The target was a bacterial transcriptional regulator of the ArsR family, or possibly one domain of it.

Target sequence: MLNPNNKTHVIRSVMKAIYNLSDEENYSVYDAEDIASYLGLKQKIVDETIAILWDAGFLVECMTREDDGAATYCLTDRAIDLVEMG

Starting nanobody (VHH): QVQLVESGGGSVQAGGSLRLSCAASGTTSSITYYGWFRQAPGKEREGVAALIASVSVTYYADSVKGRFTVSLDNAKNTVYLQMNSLKPEDTALYYCAAATGSYEGSSGRNDMDYWGQGTQVTVSA

A model of the two together, with the target as the first chain:
Amino acid sequence: MLNPNNKTHVIRSVMKAIYNLSDEENYSVYDAEDIASYLGLKQKIVDETIAILWDAGFLVECMTREDDGAATYCLTDRAIDLVEMG
Amino acid sequence: QVQLVESGGGSVQAGGSLRLSCAASGTTSSITYYGWFRQAPGKEREGVAALIASVSVTYYADSVKGRFTVSLDNAKNTVYLQMNSLKPEDTALYYCAAATGSYEGSSGRNDMDYWGQGTQVTVSA
Repeated sequence: MLNPNNKTHVIRSVMKAIYNLSDEENYSVYDAEDIASYLGLKQKIVDETIAILWDAGFLVECMTREDDGAATYCLTDRAIDLVEMG
Repeated sequence: QVQLVESGGGSVQAGGSLRLSCAASGTTSSITYYGWFRQAPGKEREGVAALIASVSVTYYADSVKGRFTVSLDNAKNTVYLQMNSLKPEDTALYYCAAATGSYEGSSGRNDMDYWGQGTQVTVSA
């Protein structure tokens, strides 16, 4: 559905996905594979986007449950401000 | 450290256009994103537009989408806010802000590392 060549849409969609998936209700933890499945994007595209957002200060590694899986991500308050801005 | 200097504010009639500039100096390579904020009398400061520097990805408040455009000239380290179809409710003091990738916790809204002094935009009916 998303055009992976449109970097703006990919970046915005990944941030929105993390925002939506990081439901207060469960403090849900989602790795890059979960995000990619949610958006219908290739894993590599999502991995690259996460790196950009991490470097920008928009992600933190979320609360770790007792599994030893891949890194999971939550938005920083800075990123939440951007998503909620529009 | 980073210094931000805004310019381009002024008075314009509704329907008009203005272009704000924000010149960044200092350790500008550390900046990961820029924001434009505004504060009208009696209101809290609100985010208007933002730009992620490395990829030029932009965000806009719903109230300005389609009318305002944020852009970055990396060669000049200058961020612009092109404001078209201006309305009286756009009247505010407009601030440029910048943030680094260093996240050290947040007090909520407007969590930016550097702020300009602001430039006044006044839109008359």

The site combined the target helix bearing T8, I11 and R12, the stretch from I52 to V60, and the region from T76 to G86. Residues are numbered sequentially along each chain, not by an antibody scheme. All structures and outcomes here were predicted computationally, not measured. Each round mutated the baseline, meaning the best binder so far.

Round 1 introduced S102R in CDR3, where the serine only grazed target R78. The predicted effect on binding was a wash. The arginine also just brushed R78 and found no new partner, so it was not kept.

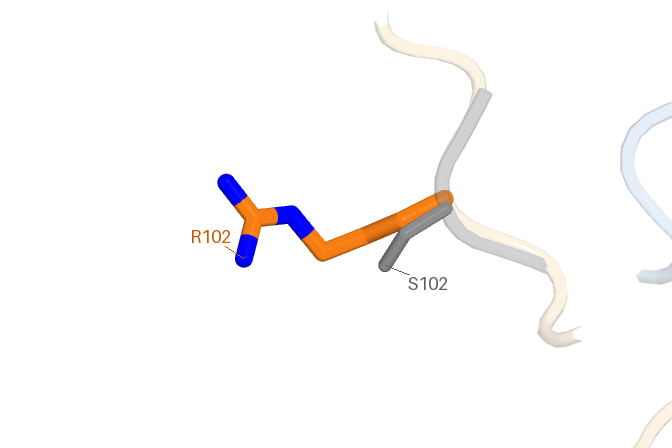
S102R is shown with the old side chain in gray and the new in orange; target residues, blue in the close-ups, are too distant to appear here. In every panel, a dashed line is a polar contact in that particular model; some don't hold up in repeat predictions, and the text doesn't count them.

Round 2 combined G108Y/D111E in CDR3. G108 lay lightly against target D77 and D81, while D111 held target R78 through a salt bridge, packing and a backbone hydrogen bond. Versus the baseline, the pair was predicted to bind worse. Y108 made no steady contact, and E111 scarcely reached R78. The longer acid may have misplaced its charge, although the two mutations were not separated.

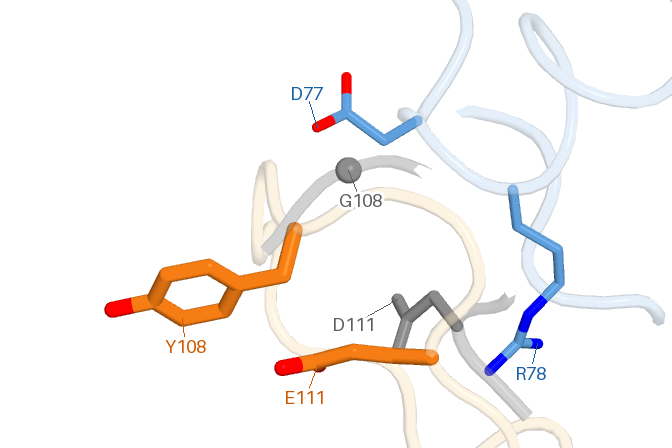
G108Y/D111E is shown with target D77 and R78.

Round 3 made S107T at a CDR3 serine with no stable target contact. The variant's modelled hold on the target was essentially unchanged. Threonine merely skimmed target D77, and the baseline stood.

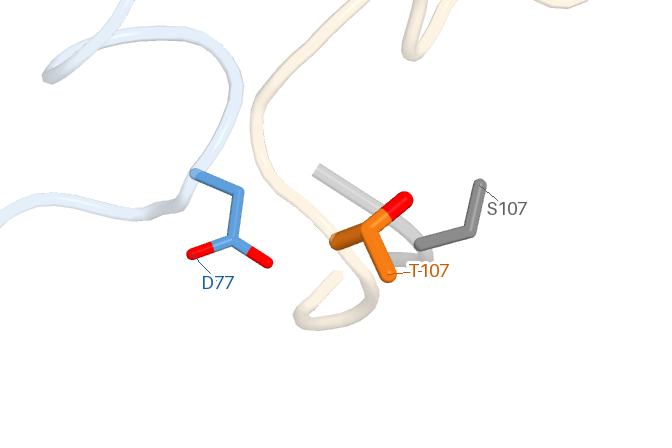
S107T is shown with target D77.

Round 4 tested V57L in CDR2, where valine packed against target T8 and I11. The model indicated little change in binding. Leucine met the same residues, and binder K65 no longer sat near the like charge of target R12, but no net benefit followed.

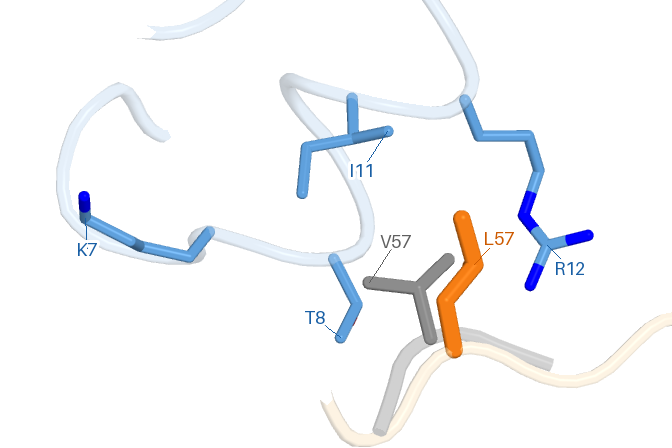
V57L is shown with target K7, T8, I11 and R12.

Round 5 combined Y33E/S102R/S107T. Y33, in CDR1, packed on target F58 and R78, whereas the two serines had little or no contact. This variant was predicted to bind better and became the baseline. E33 still met F58 and formed a salt bridge with R78. R102 now packed on target W54 and hydrogen-bonded to the backbone of target W54, D55 and L59, while T107 brushed target V60. Around R78, binder M112 gained packing as T100 and D111 lost hydrogen bonds. Since S102R and S107T had each been neutral, the new acid may have helped CDR3 rearrange, but Y33E was never tested alone.

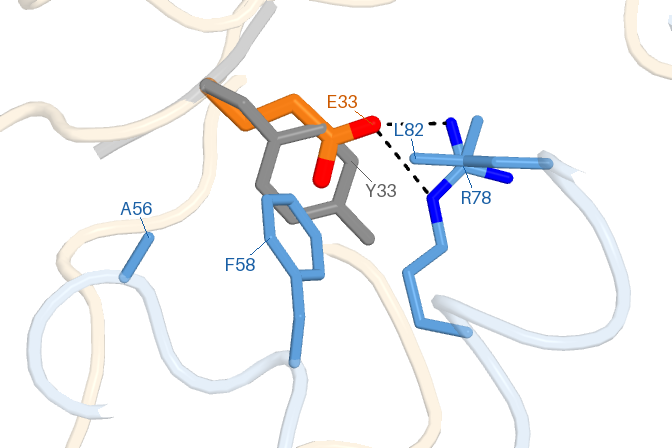
Y33E is shown with target A56, F58, R78 and L82.

Round 6 made R109L in CDR3, where the arginine formed backbone hydrogen bonds with target T76 and R78. The variant's computed hold was much weaker. L109 lay instead against target D81, L82 and M85, and binder M112 lost its packing on R78. The hydrophobic side chain apparently drew the loop out of a more favorable arrangement.

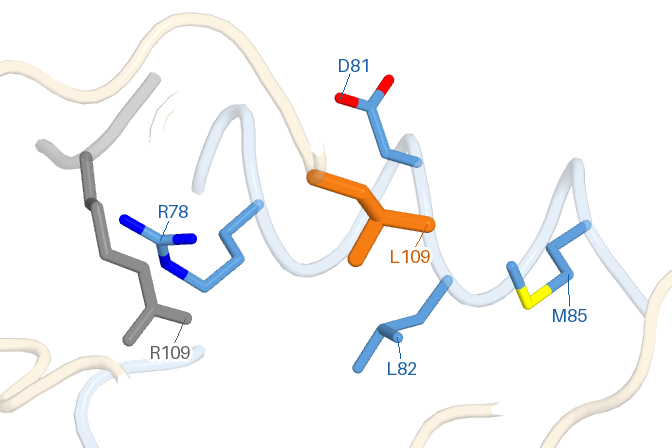
R109L is shown with target R78, D81, L82 and M85, with the old binder laid onto the new pose.

Round 7 introduced T107W, replacing a threonine that only grazed target V60. The prediction was a severe impairment of binding. Tryptophan packed on target T76, and binder R109 gained contact with target D77. These additions do not explain the loss, though the large ring may have strained the loop.

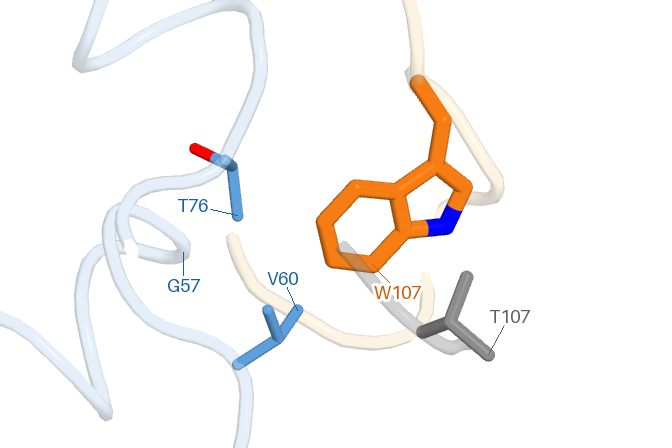
T107W is shown with target G57, V60 and T76, with the old binder laid onto the new pose.

Round 8 altered CDR2 with I52V/V57I/Y59L. Binder I52 packed on target F58, V57 on target T8, I11 and R12, and Y59 on target R12 and L82. Versus the baseline, the variant was expected to bind far worse. It could not be placed reliably on the target. Reshaping so much of the hydrophobic face may have spoiled the fit, but no single mutation could be blamed.

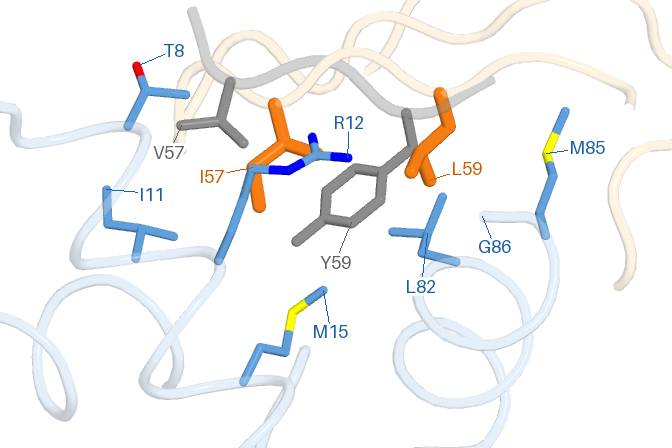
V57I/Y59L is shown with target T8, I11, R12, M15, L82, M85 and G86.

Round 9 tested G101Y in CDR3, where glycine lightly touched target D55, A56 and G57. The variant's predicted hold was weaker. Tyrosine only skimmed D55, and neighboring R102 lost its contacts with target W54 and L59. The loop may need glycine's small size or flexibility here.

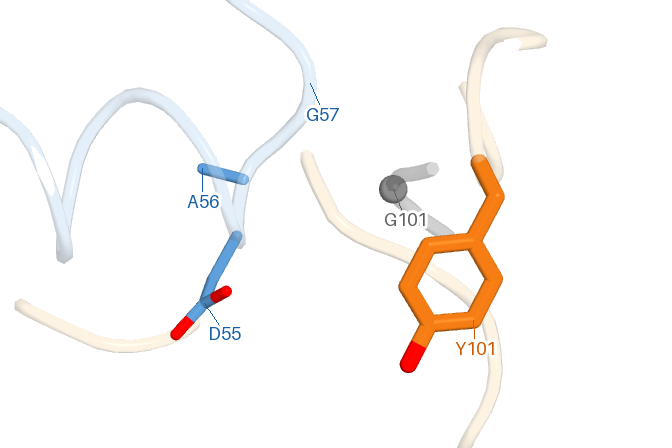
G101Y is shown with target D55, A56 and G57.

Round 10 made V57A, shortening the side chain that lay on target T8, I11 and R12. The model indicated improved binding, and this became the baseline. Alanine retained T8 and I11. Binder R109 gained packing on target G57 but neared the like charge of R78, while binder T32 lost a hydrogen bond to target A56 and binder V55 left target I52. These mixed changes gave no clear explanation, although a smaller residue may have let CDR2 sit more comfortably against the helix.

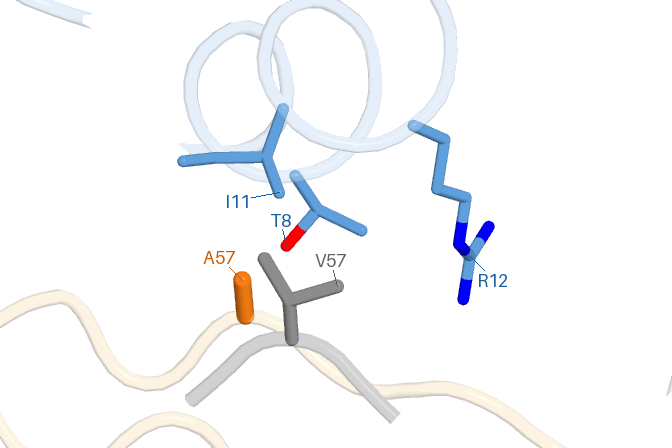
V57A is shown with target T8, I11 and R12.

Round 11 paired Y59F/N110K. Y59 packed on target I11, R12 and L82, and N110, in CDR3, packed on target D77 and hydrogen-bonded to its backbone. The pair was predicted to bind better and was carried forward. F59 contacted target R12, M15 and L82, while K110 kept only the packing on D77. Binder V55 regained target I52, and framework D62 met target G86. Losing a hydroxyl could suit the largely nonpolar pocket, and lysine could suit the nearby acid, but their contributions were not separated.

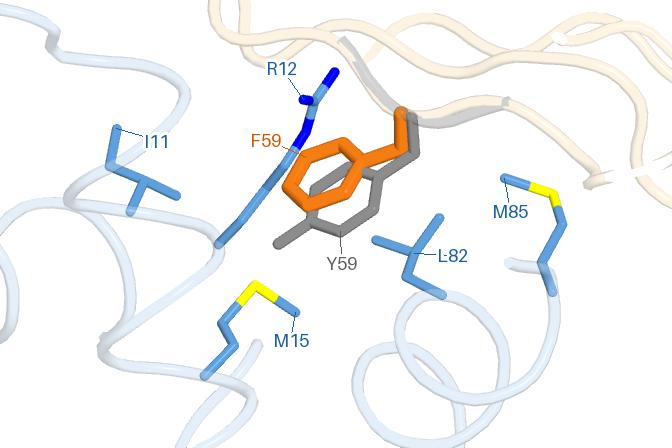
Y59F is shown with target I11, R12, M15, L82 and M85.

Round 12 combined A50S/F59Y/R102S. A50, in CDR2, grazed target R78 and L82; F59 packed on target R12, M15 and L82; and R102 engaged target W54 and L59. The variant's modelled hold was much weaker, with no dependable binding position. Removing the arginine's hydrogen bonds while adding hydroxyls near L82 plausibly hurt, though the individual effects remained unknown.

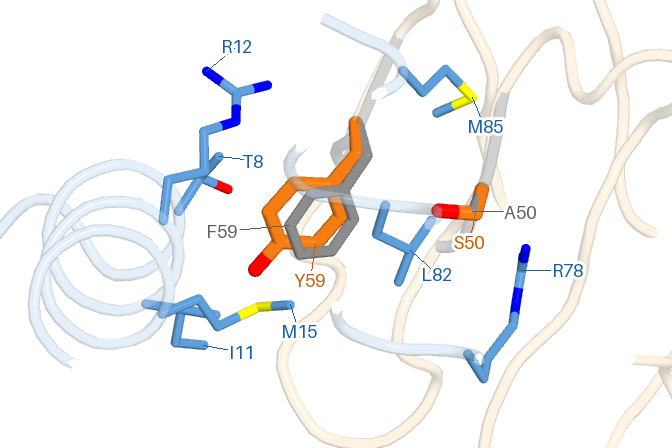
A50S/F59Y is shown with target T8, I11, R12, M15, R78, L82 and M85, with the variant laid onto the earlier design's pose.

Round 13 repeated G101Y on the newer baseline, where glycine still brushed target D55, A56 and G57. The prediction was again impaired binding. This time tyrosine packed on D55 and R102 kept its contacts, so displacement of R102 could not explain both results. A need for glycine in the loop would fit both.

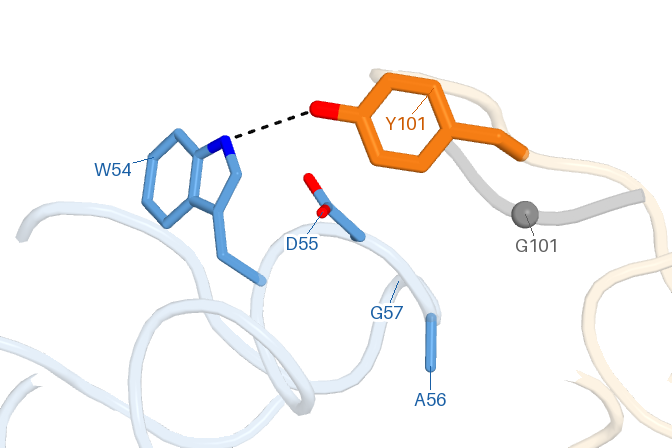
G101Y is shown with target W54, D55, A56 and G57.

Round 14 introduced A57F at the alanine resting on target T8 and I11. Versus the baseline, it was predicted to bind far worse. The ring packed on target I11 and I52, and the whole binder shifted. Binder E33, V55 and A61 lost their packing on target F58, I52 and M85, respectively, suggesting that the ring could not fit without displacing the interface.

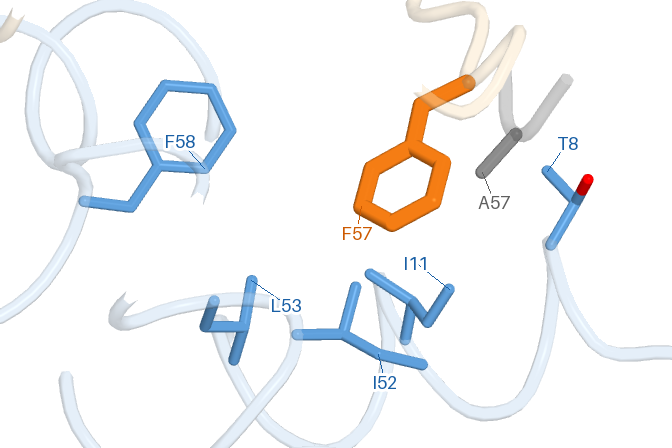
A57F is shown with target T8, I11, I52, L53 and F58.

Round 15 tested the reversion T107S, where threonine lightly touched target V60 and T76. The variant's computed hold was about the same. Serine made the same faint contacts, suggesting that the methyl group mattered little, and T107 was retained.

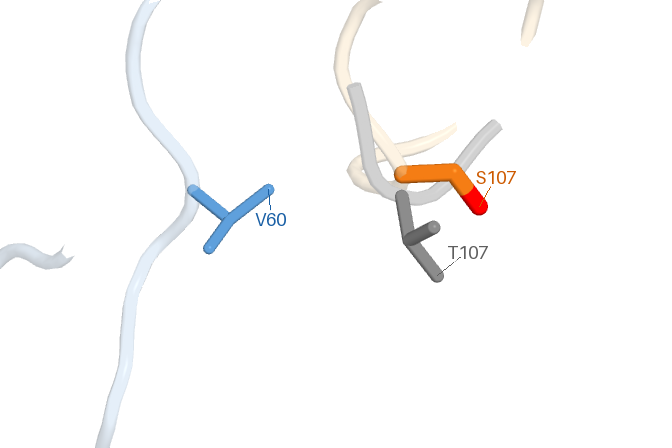
T107S is shown with target V60.

Round 16 made A57V, again replacing the alanine against target T8 and I11. The model indicated a large loss of binding. Valine touched the same residues, but binder D62 lost target G86, which K65 now packed on, and M112 lost target R78. As in round 10, alanine was preferred, perhaps because extra bulk altered how the binder seated.

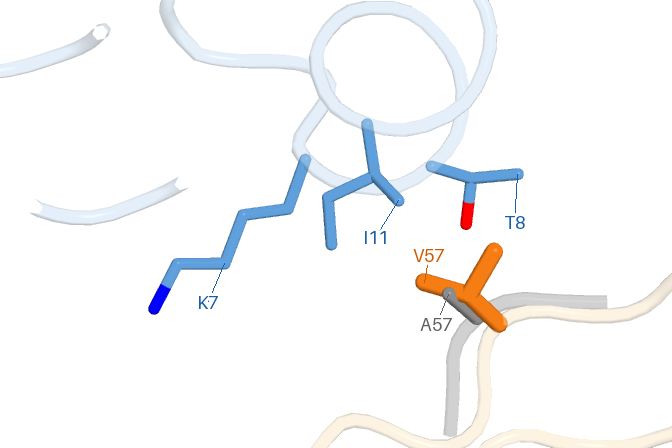
A57V is shown with target K7, T8 and I11.

The best design overall came from round 11 and carried Y33E/V57A/Y59F/S102R/S107T/N110K. It had a confidently modelled interface and was predicted to bind far better than the starting nanobody.

Final sequence: QVQLVESGGGSVQAGGSLRLSCAASGTTSSITEYGWFRQAPGKEREGVAALIASVSATFYADSVKGRFTVSLDNAKNTVYLQMNSLKPEDTALYYCAAATGRYEGSTGRKDMDYWGQGTQVTVSA

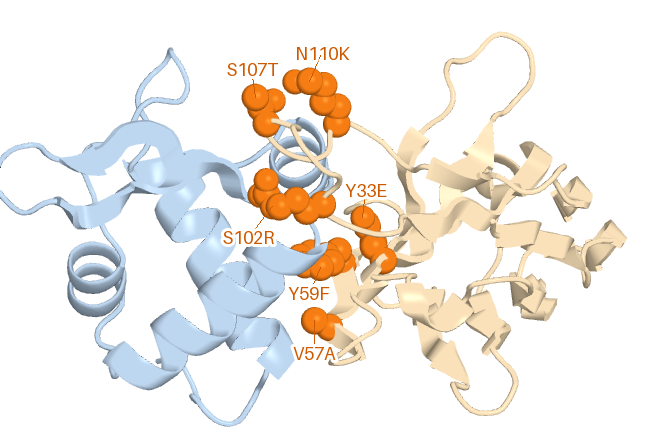
The final complex is shown with the target in pale blue, the binder in pale orange and the mutated side chains as orange spheres.

Overall, the predictions favored a binder that surrounded target R78, with an acid at position 33 and packing from R109 and M112. They favored a hydrophobic CDR2, with binder I52 on target F58, F59 against target M15 and L82, and a small residue at 57 facing target T8 and I11. Alanine was the clearest preference there, beating valine and phenylalanine, while leucine only matched valine. In CDR3, the favored design used arginines at 102 and 109 to hydrogen-bond to the target backbone between W54 and L59, and placed lysine at 110 beside target D77. Support for E33, F59, R102 and K110 came only from combined mutations. Position 107 accepted serine or threonine. The predictions disfavored aromatic bulk at 57, 101 and 107, leucine at 109, and G108Y/D111E together, even where a substitution brought new contacts.